# Editing a nanobody against a transcriptional regulator

The target is a transcriptional regulator, or possibly one domain of it: MSSPTEATIIRIEEDQTLRYLEGFKLVVDTLMENLIESDLVIFKMRFLEAGMTWEDVAEKLNKTTRYINSRRKVIAKRFIELKGY

The starting binder is this nanobody, numbered sequentially rather than by an antibody scheme: QVQLQESGGGLVQAGGSLRLSCAASGSVSRLALMGWYRQAPGKQREFVAISIAGSTLYAGSVKGRFTISRDNAKNTVYLQMNSLEPEDTAVYYCNVTKRGREYWGQGTQVTVSA

Predicted structure:
């Protein structure tokens, strides 16, 4: 273990990181509760399990890239609104 | 290294039901995208249903008639197809997408007679 001062600083930084991650999780959970189902699936494909590019999502759902880009903007706007910007 | 085995296809009269199964072998996350696609003769393969991380999505033409479900303990996804119509005649493919990789089954034929 590091010195008492260094250990205290590390603990403070870990607490701040945890609070940030908890806040981020709340925003993401709230976003997912408020998206319509088609946008929720798009979000999950891009960011959670499937690891797909936006182009991959369009192809998978038989949609144009223009359609996916419009939904991407809606998802981003909802996230920004929930984060308080 | 995911291998997919579909089953449950066959011939059915219009208005009937079929249940398709797709068993995945290998390492498949219970949060991976699993879904069903179909290809009728002379047409492009089309999306039917997707299950990802507790959410589902259906093509408009099958919504209310088809139900996707999955059993994560068995690494199996199902497609319950009710009120079948001749337009549902196609080869049905199971698909798993995991971190940029896609896995497809061999397909199972569904034929709906008038």
């Amino acid at each position: 273990m590091s010195s008492p001062t260094e250990a205290t600083i590390i603990r403070i930084e870990e607490d701040q990181t945890l609070r940030y991650l908890e806040g981020f999780k709340l925003v993401v959970d709230t976003l997912m509760e408020n998206l319509i189902e088609s946008d929720l699936v798009i979000f999950k494909m891009r960011f959670l399990e499937a690891g797909m590019t936006w182009e991959d999502v369009a192809e998978k759902l038989n949609k144009t890239t223009r359609y996916i880009n419009s939904r991407r903007k809606v998802i981003a706007k909802r996230f920004i609104e929930l984060k308080g910007y | 290294q995911v291998q997919l085995q579909e089953s449950g296809g066959g011939l059915v009269q219009a208005g009937g039901s079929l249940r398709l199964s797709c068993a995945a072998s290998g390492s498949v996350s219970r949060l991976a995208l699993m879904g069903w696609y179909r290809q009728a003769p002379g047409k492009q393969r089309e999306f039917v249903a997707i299950s990802i991380a507790g959410s589902t999505l259906y093509a408009g033409s099958v919504k209310g008639r088809f139900t996707i479900s999955r059993d994560n303990a068995k690494n199996t996804v199902y497609l319950q197809m009710n009120s079948l119509e001749p337009e549902d005649t196609a080869v049905y493919y199971c698909n798993v997408t995991k971190r940029g990789r896609e896995y497809w089954g061999q397909g199972t034929q569904v034929t709906v007679s008038a």

Every structure and binding effect described here is computed, and none has been measured.

## Step 1: Ile52→Met and Glu102→Gln

Do Ile52→Met in the binder's CDR2 and Glu102→Gln in its CDR3 damage the predicted interface?

Yes, predicted binding suffers. The parent, meaning the best design so far, is the starting nanobody, and neither it nor the variant settles into a reliable position on the target. The comparison is therefore uncertain, and no contact can explain it. Both edits are dropped.

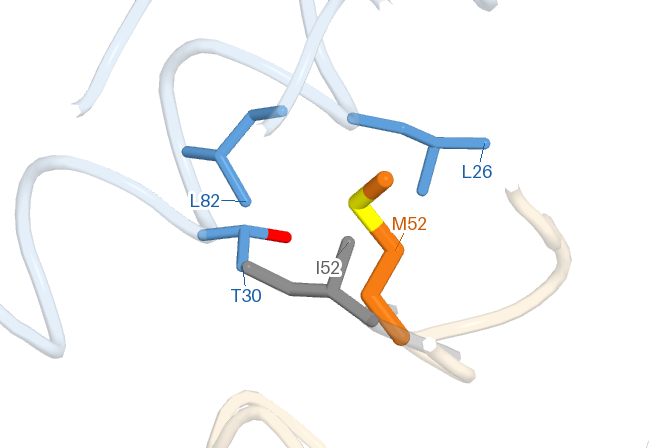
Ile52→Met near target Leu26, Thr30 and Leu82, with the old binder laid onto the new pose, the old side chain in gray, the new one in orange and target residues in blue. In every panel, a dashed line is a polar contact in that particular model; the text counts only contacts that most of the models share.

## Step 2: Ser55→Ala

Does Ser55→Ala, in CDR2, strengthen or weaken the modelled complex?

It weakens it in the prediction. Alanine lacks serine's hydroxyl, but with both designs placed so uncertainly, the loss cannot be traced to a particular hydrogen bond. Ser55 stays.

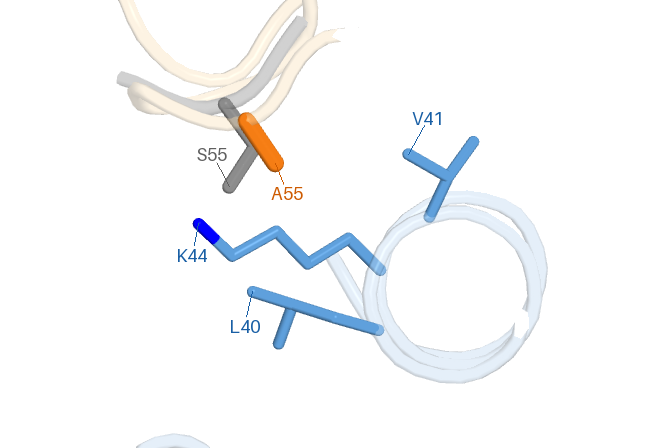
Ser55→Ala with target Leu40, Val41 and Lys44.

## Step 3: Ile50→Asp

Is the Ile50→Asp variant expected to bind more tightly or more loosely than the parent?

More loosely, by the computation. The edit puts a charge in place of a hydrophobic side chain in CDR2. Again there is no dependable structure from which to read a cause, and the parent is unchanged.

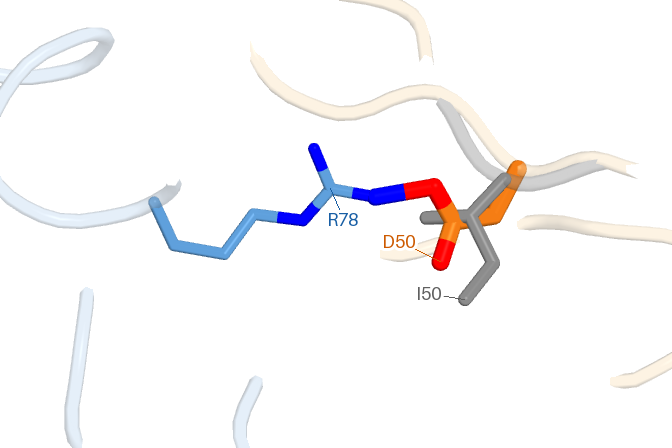
Ile50→Asp near target Arg78, with the old binder laid onto the new pose.

## Step 4: Ile52→Leu and Leu57→Tyr

If Ile52→Leu and Leu57→Tyr are made together in CDR2, does predicted binding suffer?

Yes, it is predicted to suffer. One edit moves a branch point and the other adds an aromatic ring. The binder's placement is still unresolved, and neither edit can be singled out. Both are set aside.

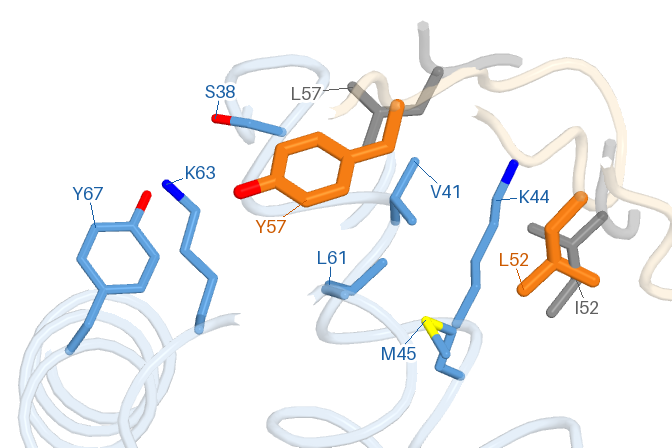
Ile52→Leu and Leu57→Tyr with target residues including Val41, Lys44, Met45 and Leu61.

## Step 5: Ala32→Asp

Does Ala32→Asp, in CDR1, damage the modelled interface?

No, predicted binding benefits greatly. The nanobody now takes up a well-defined position, with its CDR2 against the target helix that carries Val41, Lys44 and Met45.

Asp32 itself lies close to target Glu49, in the loop after that helix. Two neighboring carboxylates ordinarily repel, so this contact does not explain the gain. Aspartate may help indirectly, perhaps by shaping CDR1 or disfavoring competing placements. This variant becomes the parent.

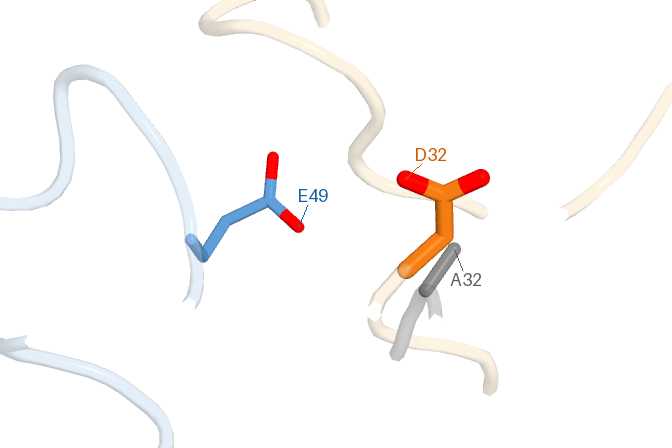
Ala32→Asp beside target Glu49.

## Step 6: Ile52→Glu

Does Ile52→Glu strengthen or weaken the predicted complex?

It weakens the predicted complex greatly. In the parent, binder Ile52 rests against target Lys44 and Met45, and with glutamate the binder has no reliable placement at all.

A nearby lysine might seem to invite an acid, but much of a lysine side chain is hydrocarbon, and methionine is nonpolar. The likely lesson is that this spot needs hydrophobic cover, and that a carboxylate pays too much to shed its water here. Ile52 is retained.

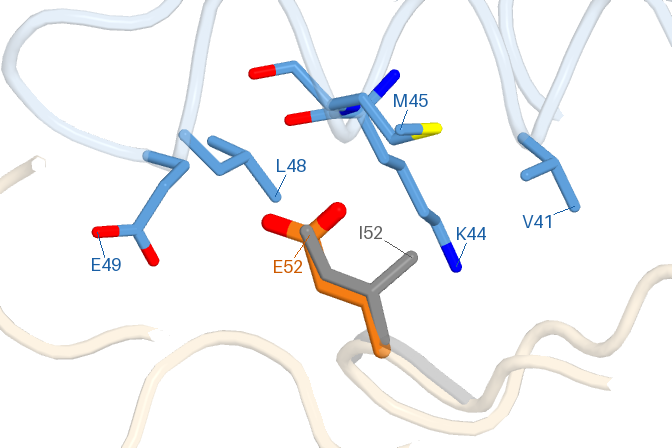
Ile52→Glu near target Val41, Lys44, Met45, Leu48 and Glu49, with the variant laid onto the parent's pose.

## Step 7: Ile52→Met

With Asp32 in place, is the Ile52→Met variant expected to bind more tightly or more loosely than the parent?

More loosely, in the prediction. Methionine keeps isoleucine's contacts with target Lys44 and Met45 and reaches on to Leu48 and Glu49. Elsewhere, however, binder Leu33 and Thr97 stop packing against target Lys60.

The longer side chain may shift the binder enough to loosen the other side of the interface. Hydrophobic character alone seems insufficient at position 52, and the compact isoleucine stays.

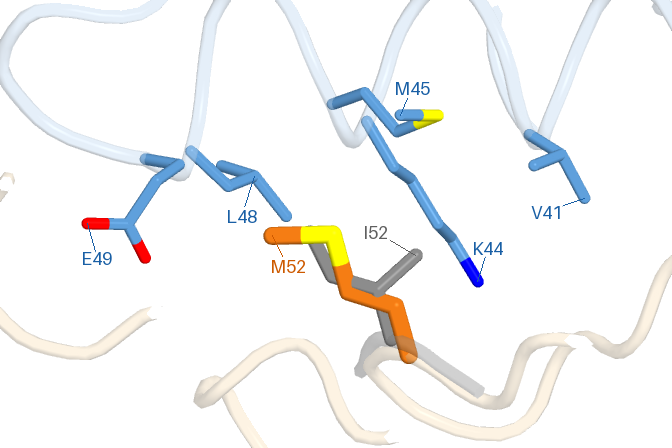
Ile52→Met with target Val41, Lys44, Met45, Leu48 and Glu49.

## Step 8: Leu33→Met and Ile50→Arg

If Leu33→Met in CDR1 and Ile50→Arg in CDR2 are both made, does modelled binding suffer?

Yes, it is predicted to suffer severely. In the parent, binder Leu33 lies against target Met45 and Lys60, while Ile50 covers target Val41, Met45 and Leu61. The variant can no longer be placed with confidence.

Arginine brings bulk and charge to a hydrophobic patch, which makes it a plausible cause. The methionine may also contribute, since the two are not tested separately. Neither is kept.

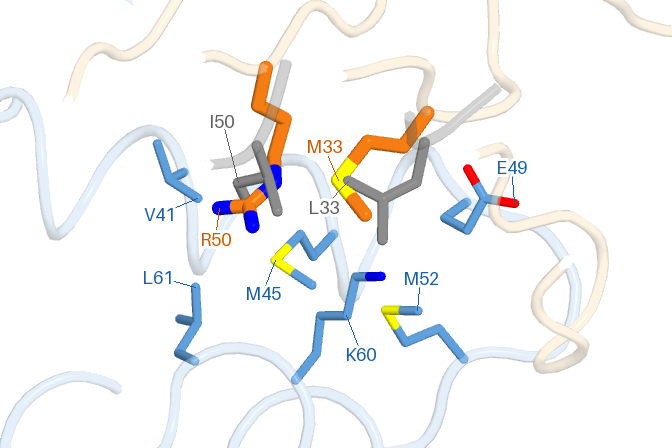
Leu33→Met and Ile50→Arg with target residues including Val41, Met45, Lys60 and Leu61.

## Step 9: Glu102→Asp

Does Glu102→Asp, in CDR3, damage the predicted interface?

No, binding is expected to benefit. Both acids form a salt bridge with target Lys60, although binder Thr97 loses its packing against that lysine in the variant.

Aspartate is one methylene shorter and has less freedom to give up on binding, so it may hold the same bridge at lower cost. The contacts alone do not show why it does better. The new parent carries Asp32 and Asp102.

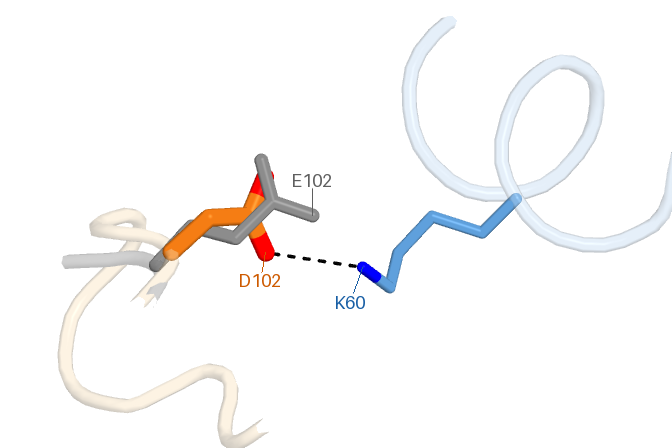
Glu102→Asp with target Lys60.

## Step 10: Ser55→Gly and Leu57→Met

Do Ser55→Gly and Leu57→Met, both in CDR2, strengthen or weaken the modelled complex?

They weaken it sharply in the prediction. In the parent, binder Ser55 packs against target Lys44 and hydrogen-bonds to it, and Leu57 nestles against target Ser38, Val41 and Leu61. The variant has no trustworthy binding position.

Glycine removes the hydroxyl and frees the backbone, while methionine replaces a branched side chain with a more flexible one. Either change, or both, could unsettle the way CDR2 sits on the helix. The parent stands.

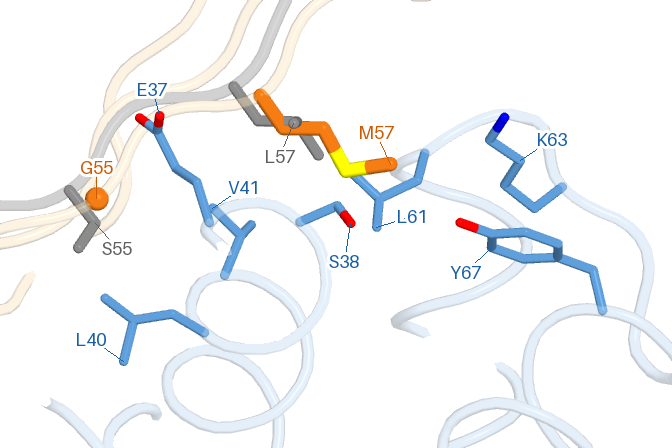
Ser55→Gly and Leu57→Met with target residues including Ser38, Val41 and Leu61.

## Step 11: Arg99→Ser

Is the Arg99→Ser variant, edited in CDR3, expected to bind more tightly or more loosely than the parent?

Far more loosely, by the computation. The backbone of binder Arg99 hydrogen-bonds to target Glu49, whereas Ser99 only grazes Glu49 and Ala50. Binder Thr97 regains its packing against target Lys60, but that does not make up the loss.

Serine has the same backbone atoms, so the effect is probably indirect. Arginine may hold CDR3 in a suitable shape, or its positive charge may ease the approach of binder Asp32 to target Glu49. Arg99 stays.

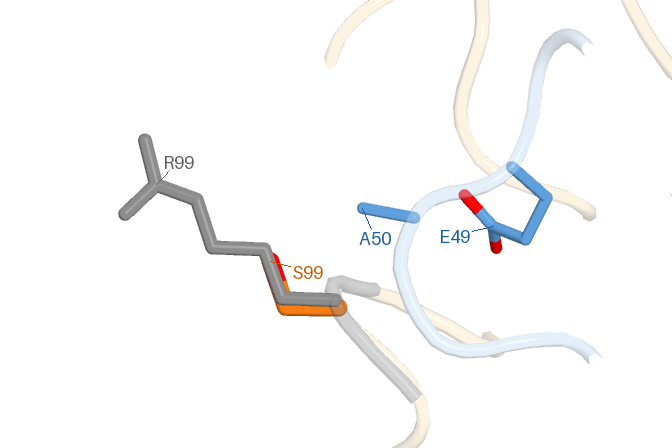
Arg99→Ser with target Glu49 and Ala50.

## Step 12: Leu31→Lys and Thr97→Phe

If Leu31→Lys in CDR1 and Thr97→Phe in CDR3 are made together, does predicted binding suffer?

No, it is predicted to improve. Binder position 31 only brushes target Leu48 and Glu49, whether it holds leucine or lysine. At position 97, threonine packs against target Met52 and hydrogen-bonds to Lys60. Phenylalanine gives up that bond and spreads across target Glu49, Gly51, Met52, Asp56 and Lys60.

Neighboring binder residues also gain contacts. Asp32 now packs against target Glu49, the backbone of Leu33 hydrogen-bonds to the same glutamate, and Arg99 pairs backbone to backbone with target Ala50.

The ring plausibly fills the space between the target's loop and the following helix, but Lys31 may also help by adding positive charge near Glu49. The credit belongs to the pair, and both edits join the parent.

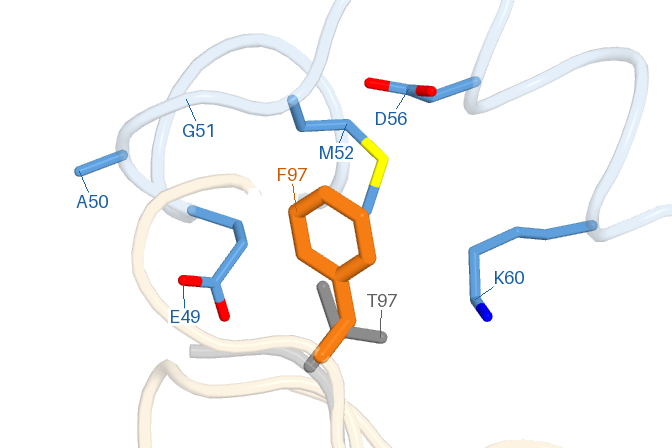
Thr97→Phe with target Glu49, Ala50, Gly51, Met52, Asp56 and Lys60.

## Step 13: Lys98→Tyr

Does Lys98→Tyr, in CDR3, damage the modelled interface?

No, predicted binding holds about level. Lysine and tyrosine both make only glancing contact with target Glu49, which may be why such different side chains are tolerated. Binder Arg99 loses its backbone hydrogen bonds to target Glu49 and Ala50 with no clear penalty, so those bonds alone probably do not account for the value of arginine. With nothing gained, Lys98 remains.

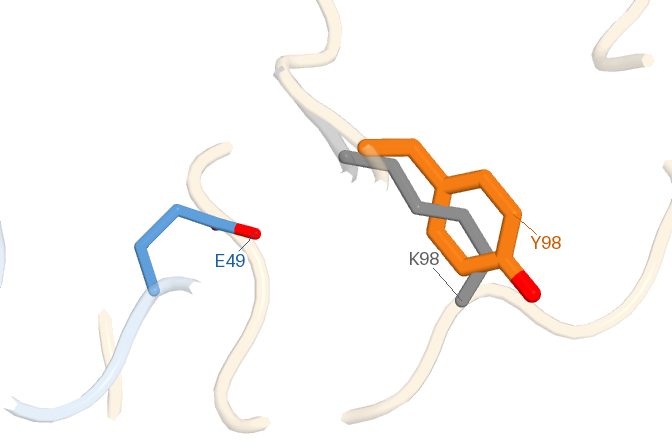
Lys98→Tyr beside target Glu49.

## Step 14: Asp32→Asn

Does Asp32→Asn strengthen or weaken the predicted complex?

It weakens the predicted complex greatly. Binder Asp32 packs against target Glu49 despite their like charges, and asparagine replaces this with a hydrogen bond to Glu49. That looks like an improvement locally, so the contacts do not explain the outcome.

Both alanine and the similarly shaped asparagine fare much worse than aspartate, which suggests that the carboxylate itself matters, for reasons that remain unclear. Asp32 is kept.

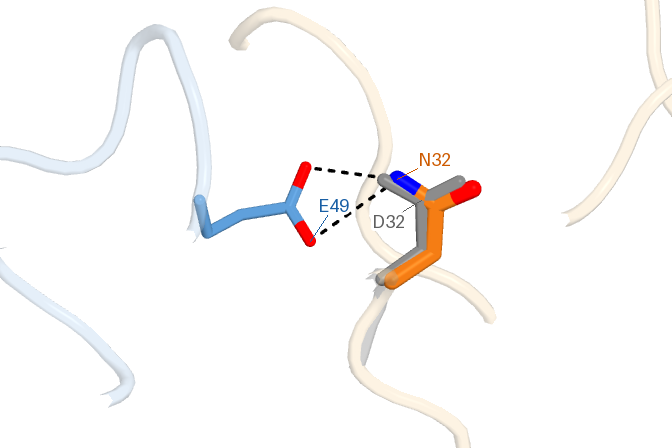
Asp32→Asn beside target Glu49.

## Step 15: Asn95→Asp

Is the Asn95→Asp variant, edited in CDR3, expected to bind more tightly or more loosely than the parent?

Neither, as it is predicted to bind about as well. The hydrogen bond from binder Asn95 to target Lys60 becomes a salt bridge. That lysine already pairs with binder Asp102, so a second acid may add only enough attraction to cover the cost of shedding its water. The parent keeps Asn95.

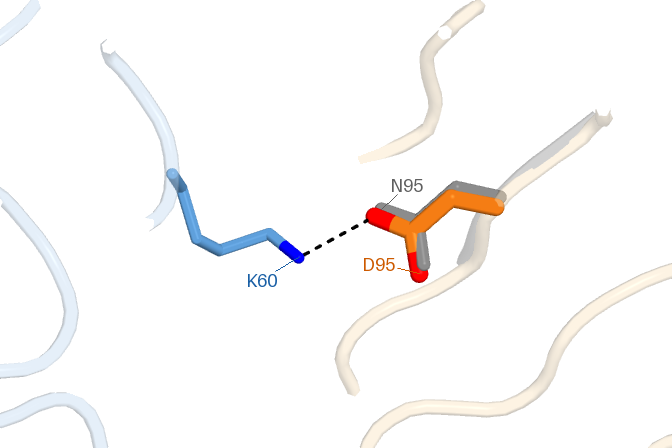
Asn95→Asp with target Lys60.

## Step 16: Lys98→Asn and Arg99→Glu

If Lys98→Asn and Arg99→Glu are both made in CDR3, does modelled binding suffer?

Yes, it is predicted to suffer heavily. In the parent, binder Lys98 skims target Glu49, and the backbone of Arg99 hydrogen-bonds to target Glu49 and Ala50. The variant loses any well-defined placement.

Together the edits remove two positive charges and add a negative one near Glu49. The earlier single edits point toward position 99 as the more sensitive, though this pair cannot establish that. Both are discarded.

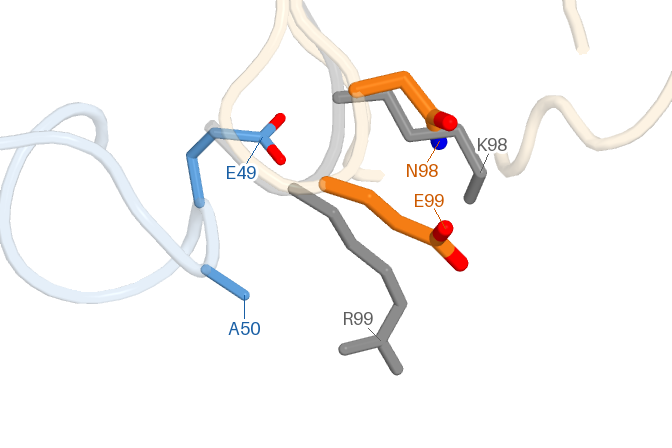
Lys98→Asn and Arg99→Glu near target Glu49 and Ala50, with the variant laid onto the parent's pose.

## The resulting design

The best design is the parent from step 12, carrying Leu31→Lys, Ala32→Asp, Thr97→Phe and Glu102→Asp. Its predicted binding is far better than that of the starting nanobody, and its interface is modelled with confidence.

Its sequence is: QVQLQESGGGLVQAGGSLRLSCAASGSVSRKDLMGWYRQAPGKQREFVAISIAGSTLYAGSVKGRFTISRDNAKNTVYLQMNSLEPEDTAVYYCNVFKRGRDYWGQGTQVTVSA

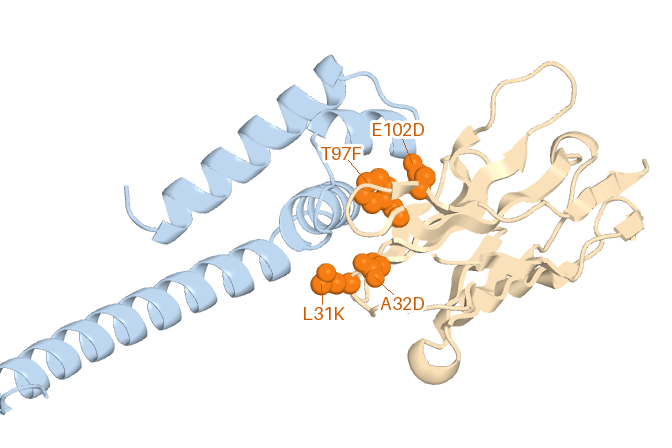
The whole final complex, with the target in pale blue, the binder in pale orange and the side chains that differ from the start as orange spheres.

## What this target wants from a binder

On the patch formed by target Val41, Met45, Leu61 and the stem of Lys44, the predictions favor branched hydrophobic side chains, supplied by binder Leu33, Ile50, Ile52 and Leu57. Binder Ser55 and the backbone of Ala53 add hydrogen bonds to target Lys44.

At target Lys60, they favor a short acid at binder position 102, with either asparagine or aspartate at 95. Along the target loop from Glu49 to Met52, they favor Asp32, Arg99 and the broad ring of Phe97, the last tested only together with Lys31. Binder Gly100 also pairs its backbone with that of target Ala50.

The binder's framework contributes too, although no step tests it. Tyr37 packs against target Lys60 and hydrogen-bonds to its backbone, Phe47 rests on target Leu61 and Asn62, and Lys63 forms a salt bridge with target Glu37.

The predictions argue against putting charge on the hydrophobic patch, lengthening Ile52, making Ser55→Gly and Leu57→Met together, and replacing Arg99 with a small or acidic residue. They also disfavor neutralizing Asp32, however awkward it looks beside target Glu49.